# Point mutations in a nanobody against an archaeal dehydratase

The target was 4a-hydroxytetrahydrobiopterin dehydratase from Archaea, and the sequence used may represent one domain of the protein. The site was a group of β-strands and their adjoining loops, and the binder was a 122-residue nanobody (VHH).

Target sequence: MKPQNAKRKAKTTATFGVEDISLADEDCVPNVTGKQKLSTDEAQALLGQINPQWSIEDQPCIQRAFSFPDFATALAFVVKAGAVCEEQNHHADFQLGWGFAVVKIWSHDAGGLTRSDFILAAKIDLI

Starting nanobody: QVQLVESGGGLVQAGASLRLSCAASGSSVNSKNALLGWYRQAPGKQRELVAAILVADDTANYADSVKGRFTISRDRAKNMVYLQMNSLKPEDTAVYYCNFLLFLSTGTEESWGQGTQVTVSS

In silico complex, binder last:
Amino acid sequence: MKPQNAKRKAKTTATFGVEDISLADEDCVPNVTGKQKLSTDEAQALLGQINPQWSIEDQPCIQRAFSFPDFATALAFVVKAGAVCEEQNHHADFQLGWGFAVVKIWSHDAGGLTRSDFILAAKIDLI
Amino acid sequence: QVQLVESGGGLVQAGASLRLSCAASGSSVNSKNALLGWYRQAPGKQRELVAAILVADDTANYADSVKGRFTISRDRAKNMVYLQMNSLKPEDTAVYYCNFLLFLSTGTEESWGQGTQVTVSS
């Protein structure tokens, strides 16, 4: 039993649309069982609940590219996204360059995508 | 593979305007995980970013030296990217290159055009 969700709170609209949904309010679940792998249909359904700029790529992973006016603003975003990863104990890979960052999320021990990958993406969408 | 062809360069007077065009072709030109951009290289200098546009949502970013004077834009239907260059200065003299960055799960692919010369006389 996961005890900490005694009630749901009203969401703040940070991405200004349907993507301010219940996924961002969930917490990533540790993959201690290693059996949380989503079906293709399940992953596609969750993809529809996060920013449409996320895509499912080979490996598989979910991936989104972000653009910024310079290196400093891209780095600041990566630091904020990294803090979310640490809070959730669920981590993304980051690629950082001048004016861009790429976020790649997958669950290595599940052999595929999990709900926690999409929860993390939804939280990153709010930065 | 993405192929890029620039056009629109030339010789102009300081204060004038030019519009560069880049025709992009290939199977990945509309990938959400891509960045289209303009770079320039002046004689004796390193190649530098001028402007970039995120393919996913057309978010544009500019180098400080061109902000307020240059505008990057796209025509998605024609797979064209443009650089409108206003209030040109002699310091803008360079070869301008169209660039495409494709972010794959396994790495990054980069494509360049042949370049088009812009010369701004005082």

All structures and outcomes described here were computed, and none was verified in the laboratory. Residues are numbered sequentially along each chain, not by an antibody scheme.

In the starting model, the nanobody's CDR1 met target residues P52, Q53, S55, E57, Q63 and F100. CDR2 lay against target Q53, A65 and S67 through P69, while CDR3 reached D58, Q59, Q63, A65, Q95, F100, V102 and K104. Framework residue L49 rested on target W98. Each mutant was made from, and compared with, the working design, meaning the best sequence up to that point.

## 1. S105I

Binder S105, in CDR3, was replaced with isoleucine. The serine had hydrogen-bonded to the backbone of target D58 and rested against Q59, while its own backbone bonded to target Q59 and K104.

The mutant ranked far lower, and the starting sequence remained the working design. No reliable complex was predicted, so the contacts of the isoleucine could not be assigned. A bulky, β-branched side chain probably fitted poorly where the binder's backbone ran so close to the target.

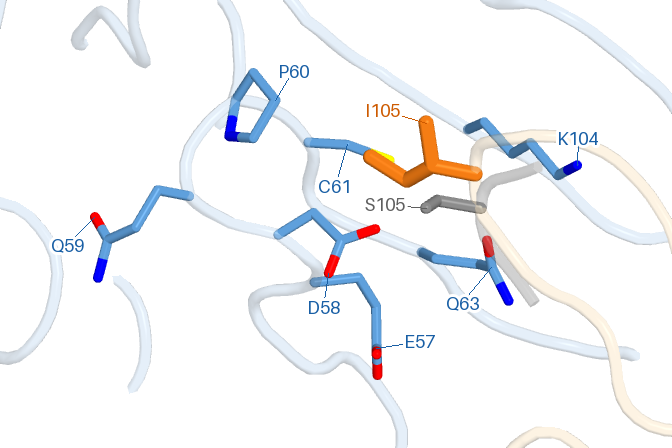
The S105I mutation, with the old side chain in gray, the new one in orange and target residues, including D58, Q59 and K104, in blue. Here and below, any dashes link polar atoms that lie close in one sampled model; only those that persist from model to model count as bonds in the text.

## 2. L35F

In CDR1, binder L35, which had packed against target F100, was changed to phenylalanine. The result was a far better predicted binder, and it became the working design.

F35 kept the contact with target F100 and also reached S67. Nearby, binder L54 gained contact with target F66, and binder N61 gained contact with W98 and a hydrogen bond to the G99 backbone. Binder N61 no longer packed against target F68, nor binder F103 against A65, and binder T108 lost its hydrogen bond to Q95. The larger, flat ring probably filled the space beside the aromatic F100 more completely than leucine had.

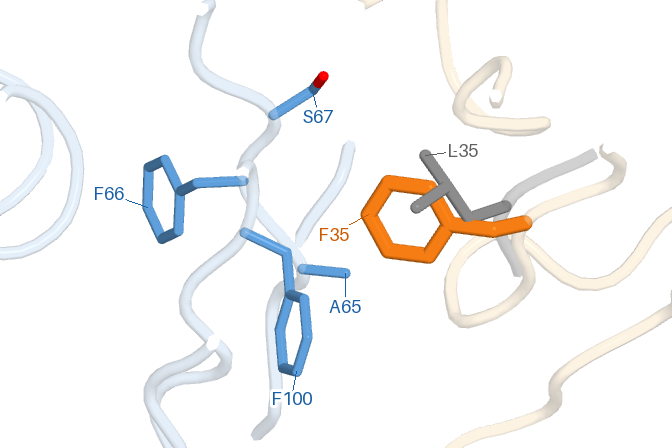
The L35F mutation beside target A65, F66, S67 and F100.

## 3. A56P

Proline was substituted for binder A56, a CDR2 residue that had lain against target Q53. This mutant was far inferior by the score and was discarded.

It could not be placed on the target with confidence. Proline restricts backbone rotation and lacks an amide hydrogen, so it may have distorted the turn that presented binder A56 and D57 to target Q53.

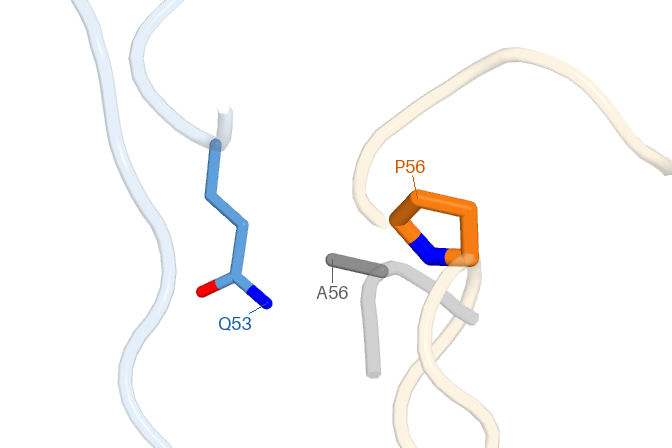
The A56P mutation next to target Q53.

## 4. N61T

Binder N61, in CDR2, was changed to threonine. The asparagine had formed hydrogen bonds to target S67 and the backbones of F68 and G99, and had touched P69 and W98. The ranking was essentially unchanged, and the working design kept N61.

T61 preserved the bonds to target S67 and F68. It touched G99 without bonding to it and no longer reached P69 or W98. Elsewhere, binder T59 gained a hydrogen bond to target S67, binder D64 met W98, and binder F35 exchanged its contact with S67 for one with A65. The retained bonds and the new contacts may have offset the losses.

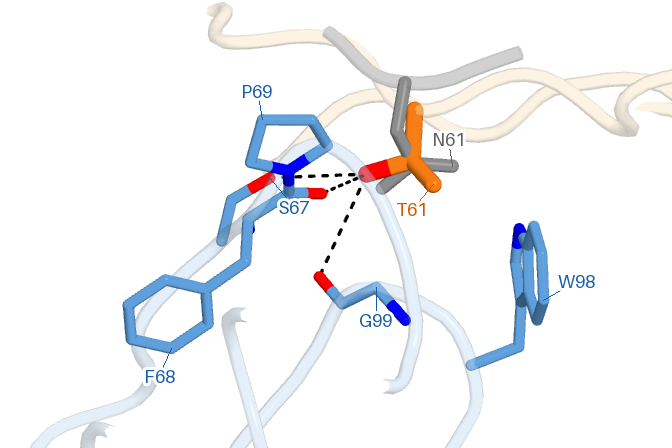
The N61T mutation with target S67, F68, P69, W98 and G99.

## 5. L54W

Tryptophan replaced binder L54, the CDR2 residue that had packed against target A65, F66 and S67. The mutant was a much poorer predicted binder, so leucine was retained.

The prediction gave no dependable arrangement of the two proteins. Leucine already lay directly on the target strand, and the much larger indole ring probably could not be accommodated without pushing the surfaces apart.

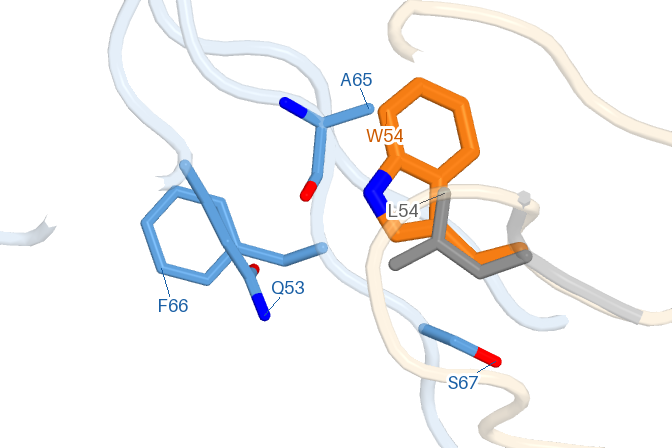
The L54W mutant laid onto the working design's pose, with target Q53, A65, F66 and S67.

## 6. S105G

Binder S105 was changed to glycine. In the working design, the serine had bonded to the backbone of target D58, touched Q59 and made a backbone hydrogen bond to K104. The mutant ranked higher, and the working design now carried both L35F and S105G.

G105 gave up the bond to D58 and the packing against Q59, but its backbone hydrogen-bonded to both target Q59 and K104. Binder F35 gained contact with target A65, while binder N33 stopped packing against Q63. Removing the side chain may have let the CDR3 backbone settle more comfortably against the target. Limited room at this position would also account for the isoleucine result.

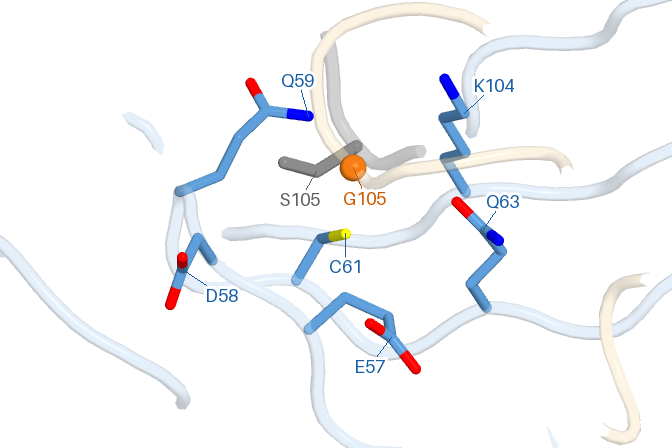
The S105G mutation among target residues including D58, Q59, Q63 and K104.

## 7. F103W

In CDR3, binder F103 was changed to tryptophan. Its ring had sat against target Q95, F100 and V102, and its backbone had hydrogen-bonded to Q63. By the score the mutant was greatly inferior, and F103 stayed.

No trustworthy binding geometry emerged. Although the side chain remained aromatic, the wider ring may have crowded the surface around target F100 and V102 and displaced the neighboring backbone hydrogen bonds of CDR3.

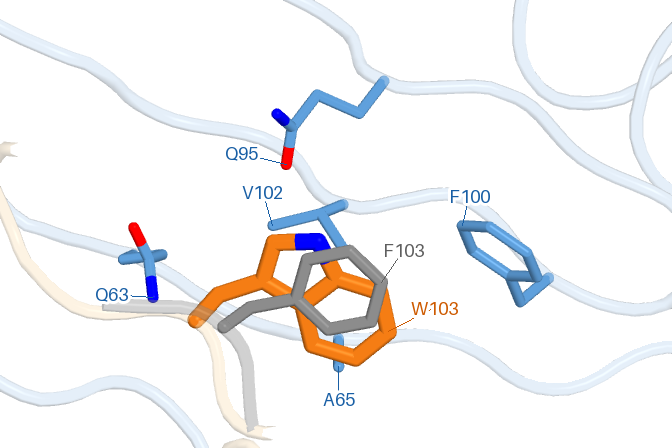
The F103W mutation with target Q63, A65, Q95, F100 and V102.

## 8. L104H

Histidine was introduced in place of binder L104, a CDR3 residue that had engaged the target only through a backbone hydrogen bond to K104. The mutant ranked about level with the working design and was not adopted.

H104 made the same bond, and the backbone of binder G105 gained a hydrogen bond to target D58. Neither leucine nor histidine touched the target with its side chain, which probably explained why the change in chemistry mattered so little.

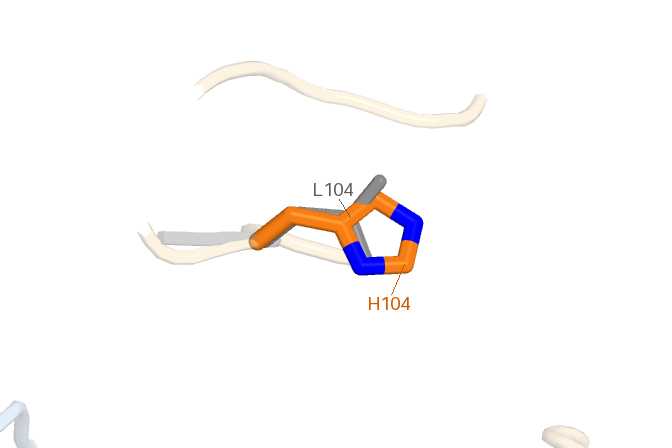
The L104H mutation, with no target residue near enough to be drawn.

## 9. F35W

Binder F35, which by now lay against target A65, S67 and F100, was enlarged to tryptophan. This produced a far poorer predicted binder, and the working design was unchanged.

The modelled complex was too uncertain for contacts to be read from it. Given the gain from leucine to phenylalanine, the space probably accepted a single aromatic ring but not the fused rings of an indole.

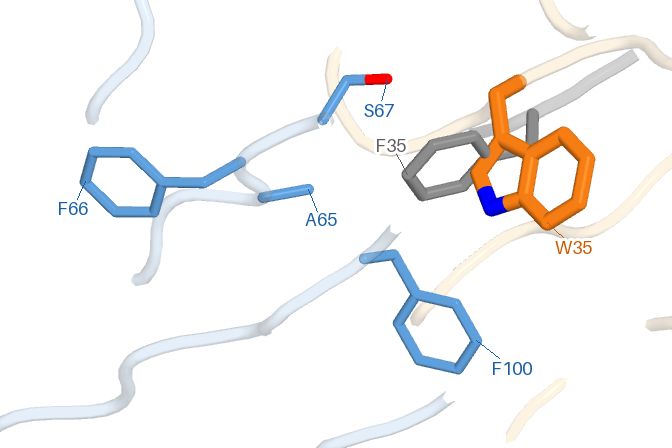
The F35W mutation near target A65, F66, S67 and F100.

## 10. F35Q

Glutamine was placed at the same CDR1 position, replacing the ring that had contacted target A65, S67 and F100 with a flexible amide. The mutant ranked much lower and was set aside.

Its position on the target was left unresolved. Glutamine offers little nonpolar surface to A65 and F100, and burying its amide without suitable hydrogen-bond partners would probably have been costly.

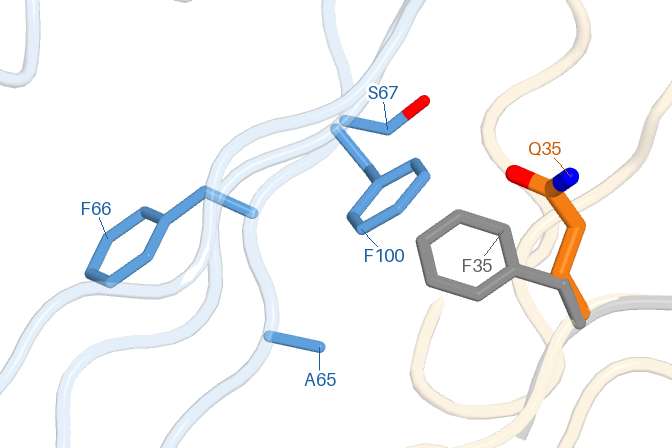
The F35Q mutation and target residues A65, F66, S67 and F100.

## 11. F35R

Binder F35 was changed to arginine, putting a long, positively charged side chain where phenylalanine had met target A65, S67 and F100. The mutant proved far inferior by the score, so F35 was kept.

No credible complex was obtained. None of the target residues that the ring had touched was acidic, so the charge would probably have been partly buried with nothing to balance it.

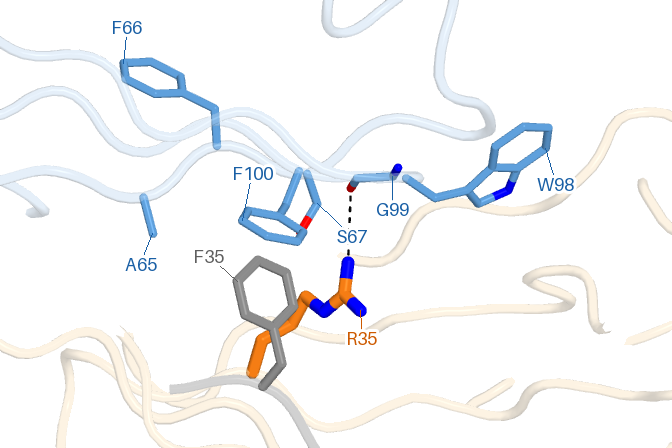
The F35R mutation with target residues including A65, S67, W98 and F100.

## 12. F35S

The small, polar serine was substituted for binder F35, removing the ring that had spanned target A65, S67 and F100. Predicted binding was much poorer, and the mutation was not carried forward.

The nanobody again lacked a well-defined placement. Serine was unlikely to clash, but it probably left a gap over target F100. Taken together, the variants at this position suggested a need for both nonpolar character and a closely matched size.

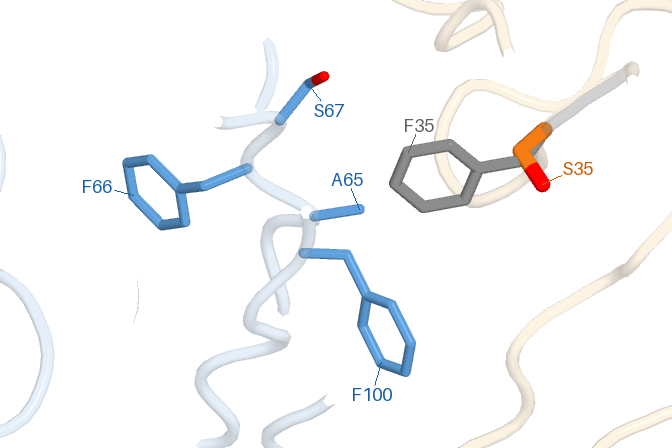
The F35S mutant laid onto the working design's pose, with target A65, F66, S67 and F100.

## 13. T106S

Binder T106, a CDR3 residue that had rested against target Q59, was trimmed to serine. The score showed no appreciable difference, and threonine remained in the working design.

S106 touched target Q59 as well, and no contacts changed elsewhere. The methyl group of threonine therefore appeared to contribute little.

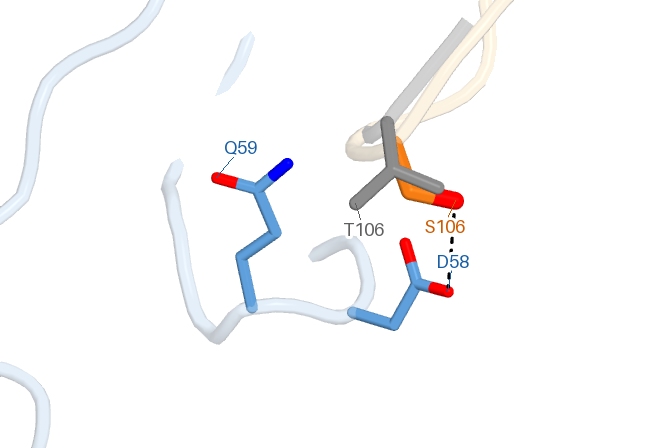
The T106S mutation beside target D58 and Q59.

## 14. G105Q

Glutamine replaced binder G105, whose backbone had hydrogen-bonded to target Q59 and K104. The mutant ranked far lower, and glycine was retained.

Q105 packed against target Q59 and kept the backbone bond to K104, but lost the one to Q59. Farther away, binder F35 lost contact with target A65, and binder N61 lost its bonds to the backbones of F68 and G99. Making room for the long side chain may have shifted the nanobody enough to loosen CDR1 and CDR2. This reading fitted the whole series, in which glycine ranked above serine and both larger residues fared badly.

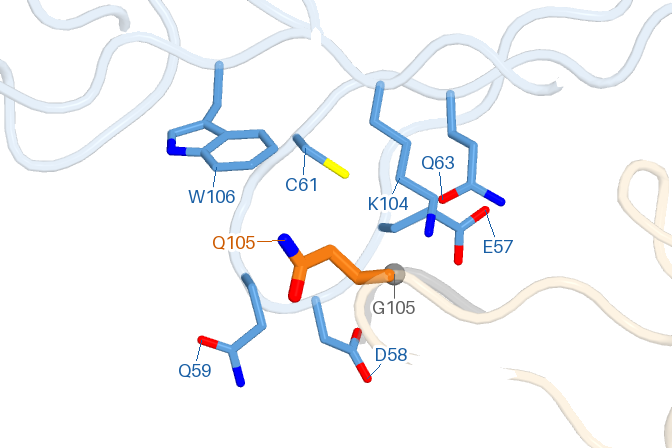
The G105Q mutation among target residues including D58, Q59, K104 and W106.

## 15. L54Y

Binder L54, in contact with target A65, F66 and S67, was changed to tyrosine. The outcome was a far poorer predicted binder, and the working design kept its leucine.

The predicted complex was not reliable enough to show what tyrosine touched. As with tryptophan, a long, rigid aromatic side chain probably exceeded the space between CDR2 and the target strand.

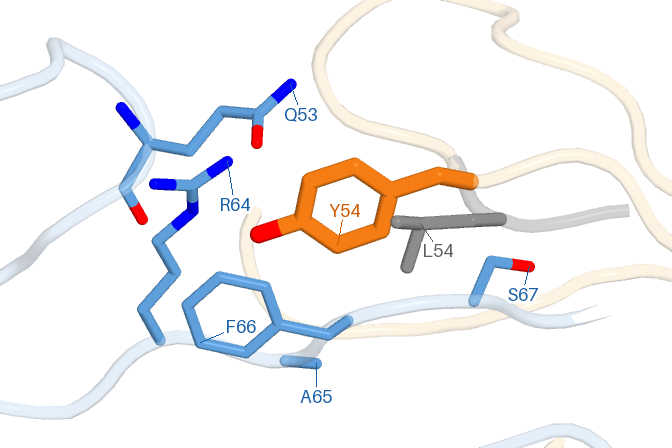
The L54Y mutation with target Q53, R64, A65, F66 and S67.

## Final design

The best design carried L35F and S105G. It ranked far higher than the starting nanobody, and its interface was predicted with confidence.

Final sequence: QVQLVESGGGLVQAGASLRLSCAASGSSVNSKNAFLGWYRQAPGKQRELVAAILVADDTANYADSVKGRFTISRDRAKNMVYLQMNSLKPEDTAVYYCNFLLFLGTGTEESWGQGTQVTVSS

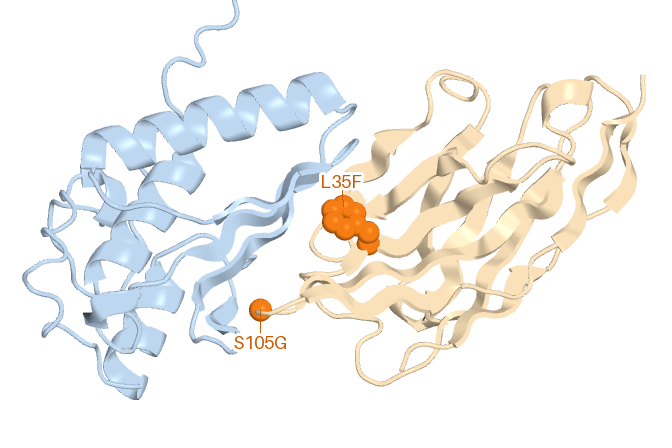
The whole final complex, with the target in pale blue, the binder in pale orange and the mutated positions, L35F and S105G, as orange spheres.

## What the predictions favored

The predictions favored closely fitted nonpolar side chains over the target strands bearing A65, S67, F100 and V102, namely phenylalanine at binder positions 35 and 103 and leucine at 54. Binder residues 103 to 105 also supplied backbone hydrogen bonds to target Q63, K104 and Q59, and glycine was the best residue tried at 105.

Polar contacts surrounded this center. Binder position 61 accepted asparagine or threonine, either of which bonded to target S67 and the F68 backbone. Binder K32 bonded to the backbones of target P52 and W54, binder N33 to S55, E57 and Q63, and binder D57 to Q53. Those three residues, like binder L49 on target W98, were never varied, so their importance was untested. Histidine at binder position 104 and serine at 106 were tolerated without benefit.

The changes to avoid in the binder, according to the predictions, were tryptophan at 35 or 103, polar or charged residues at 35, large aromatics at 54, proline at 56 and bulky side chains at 105.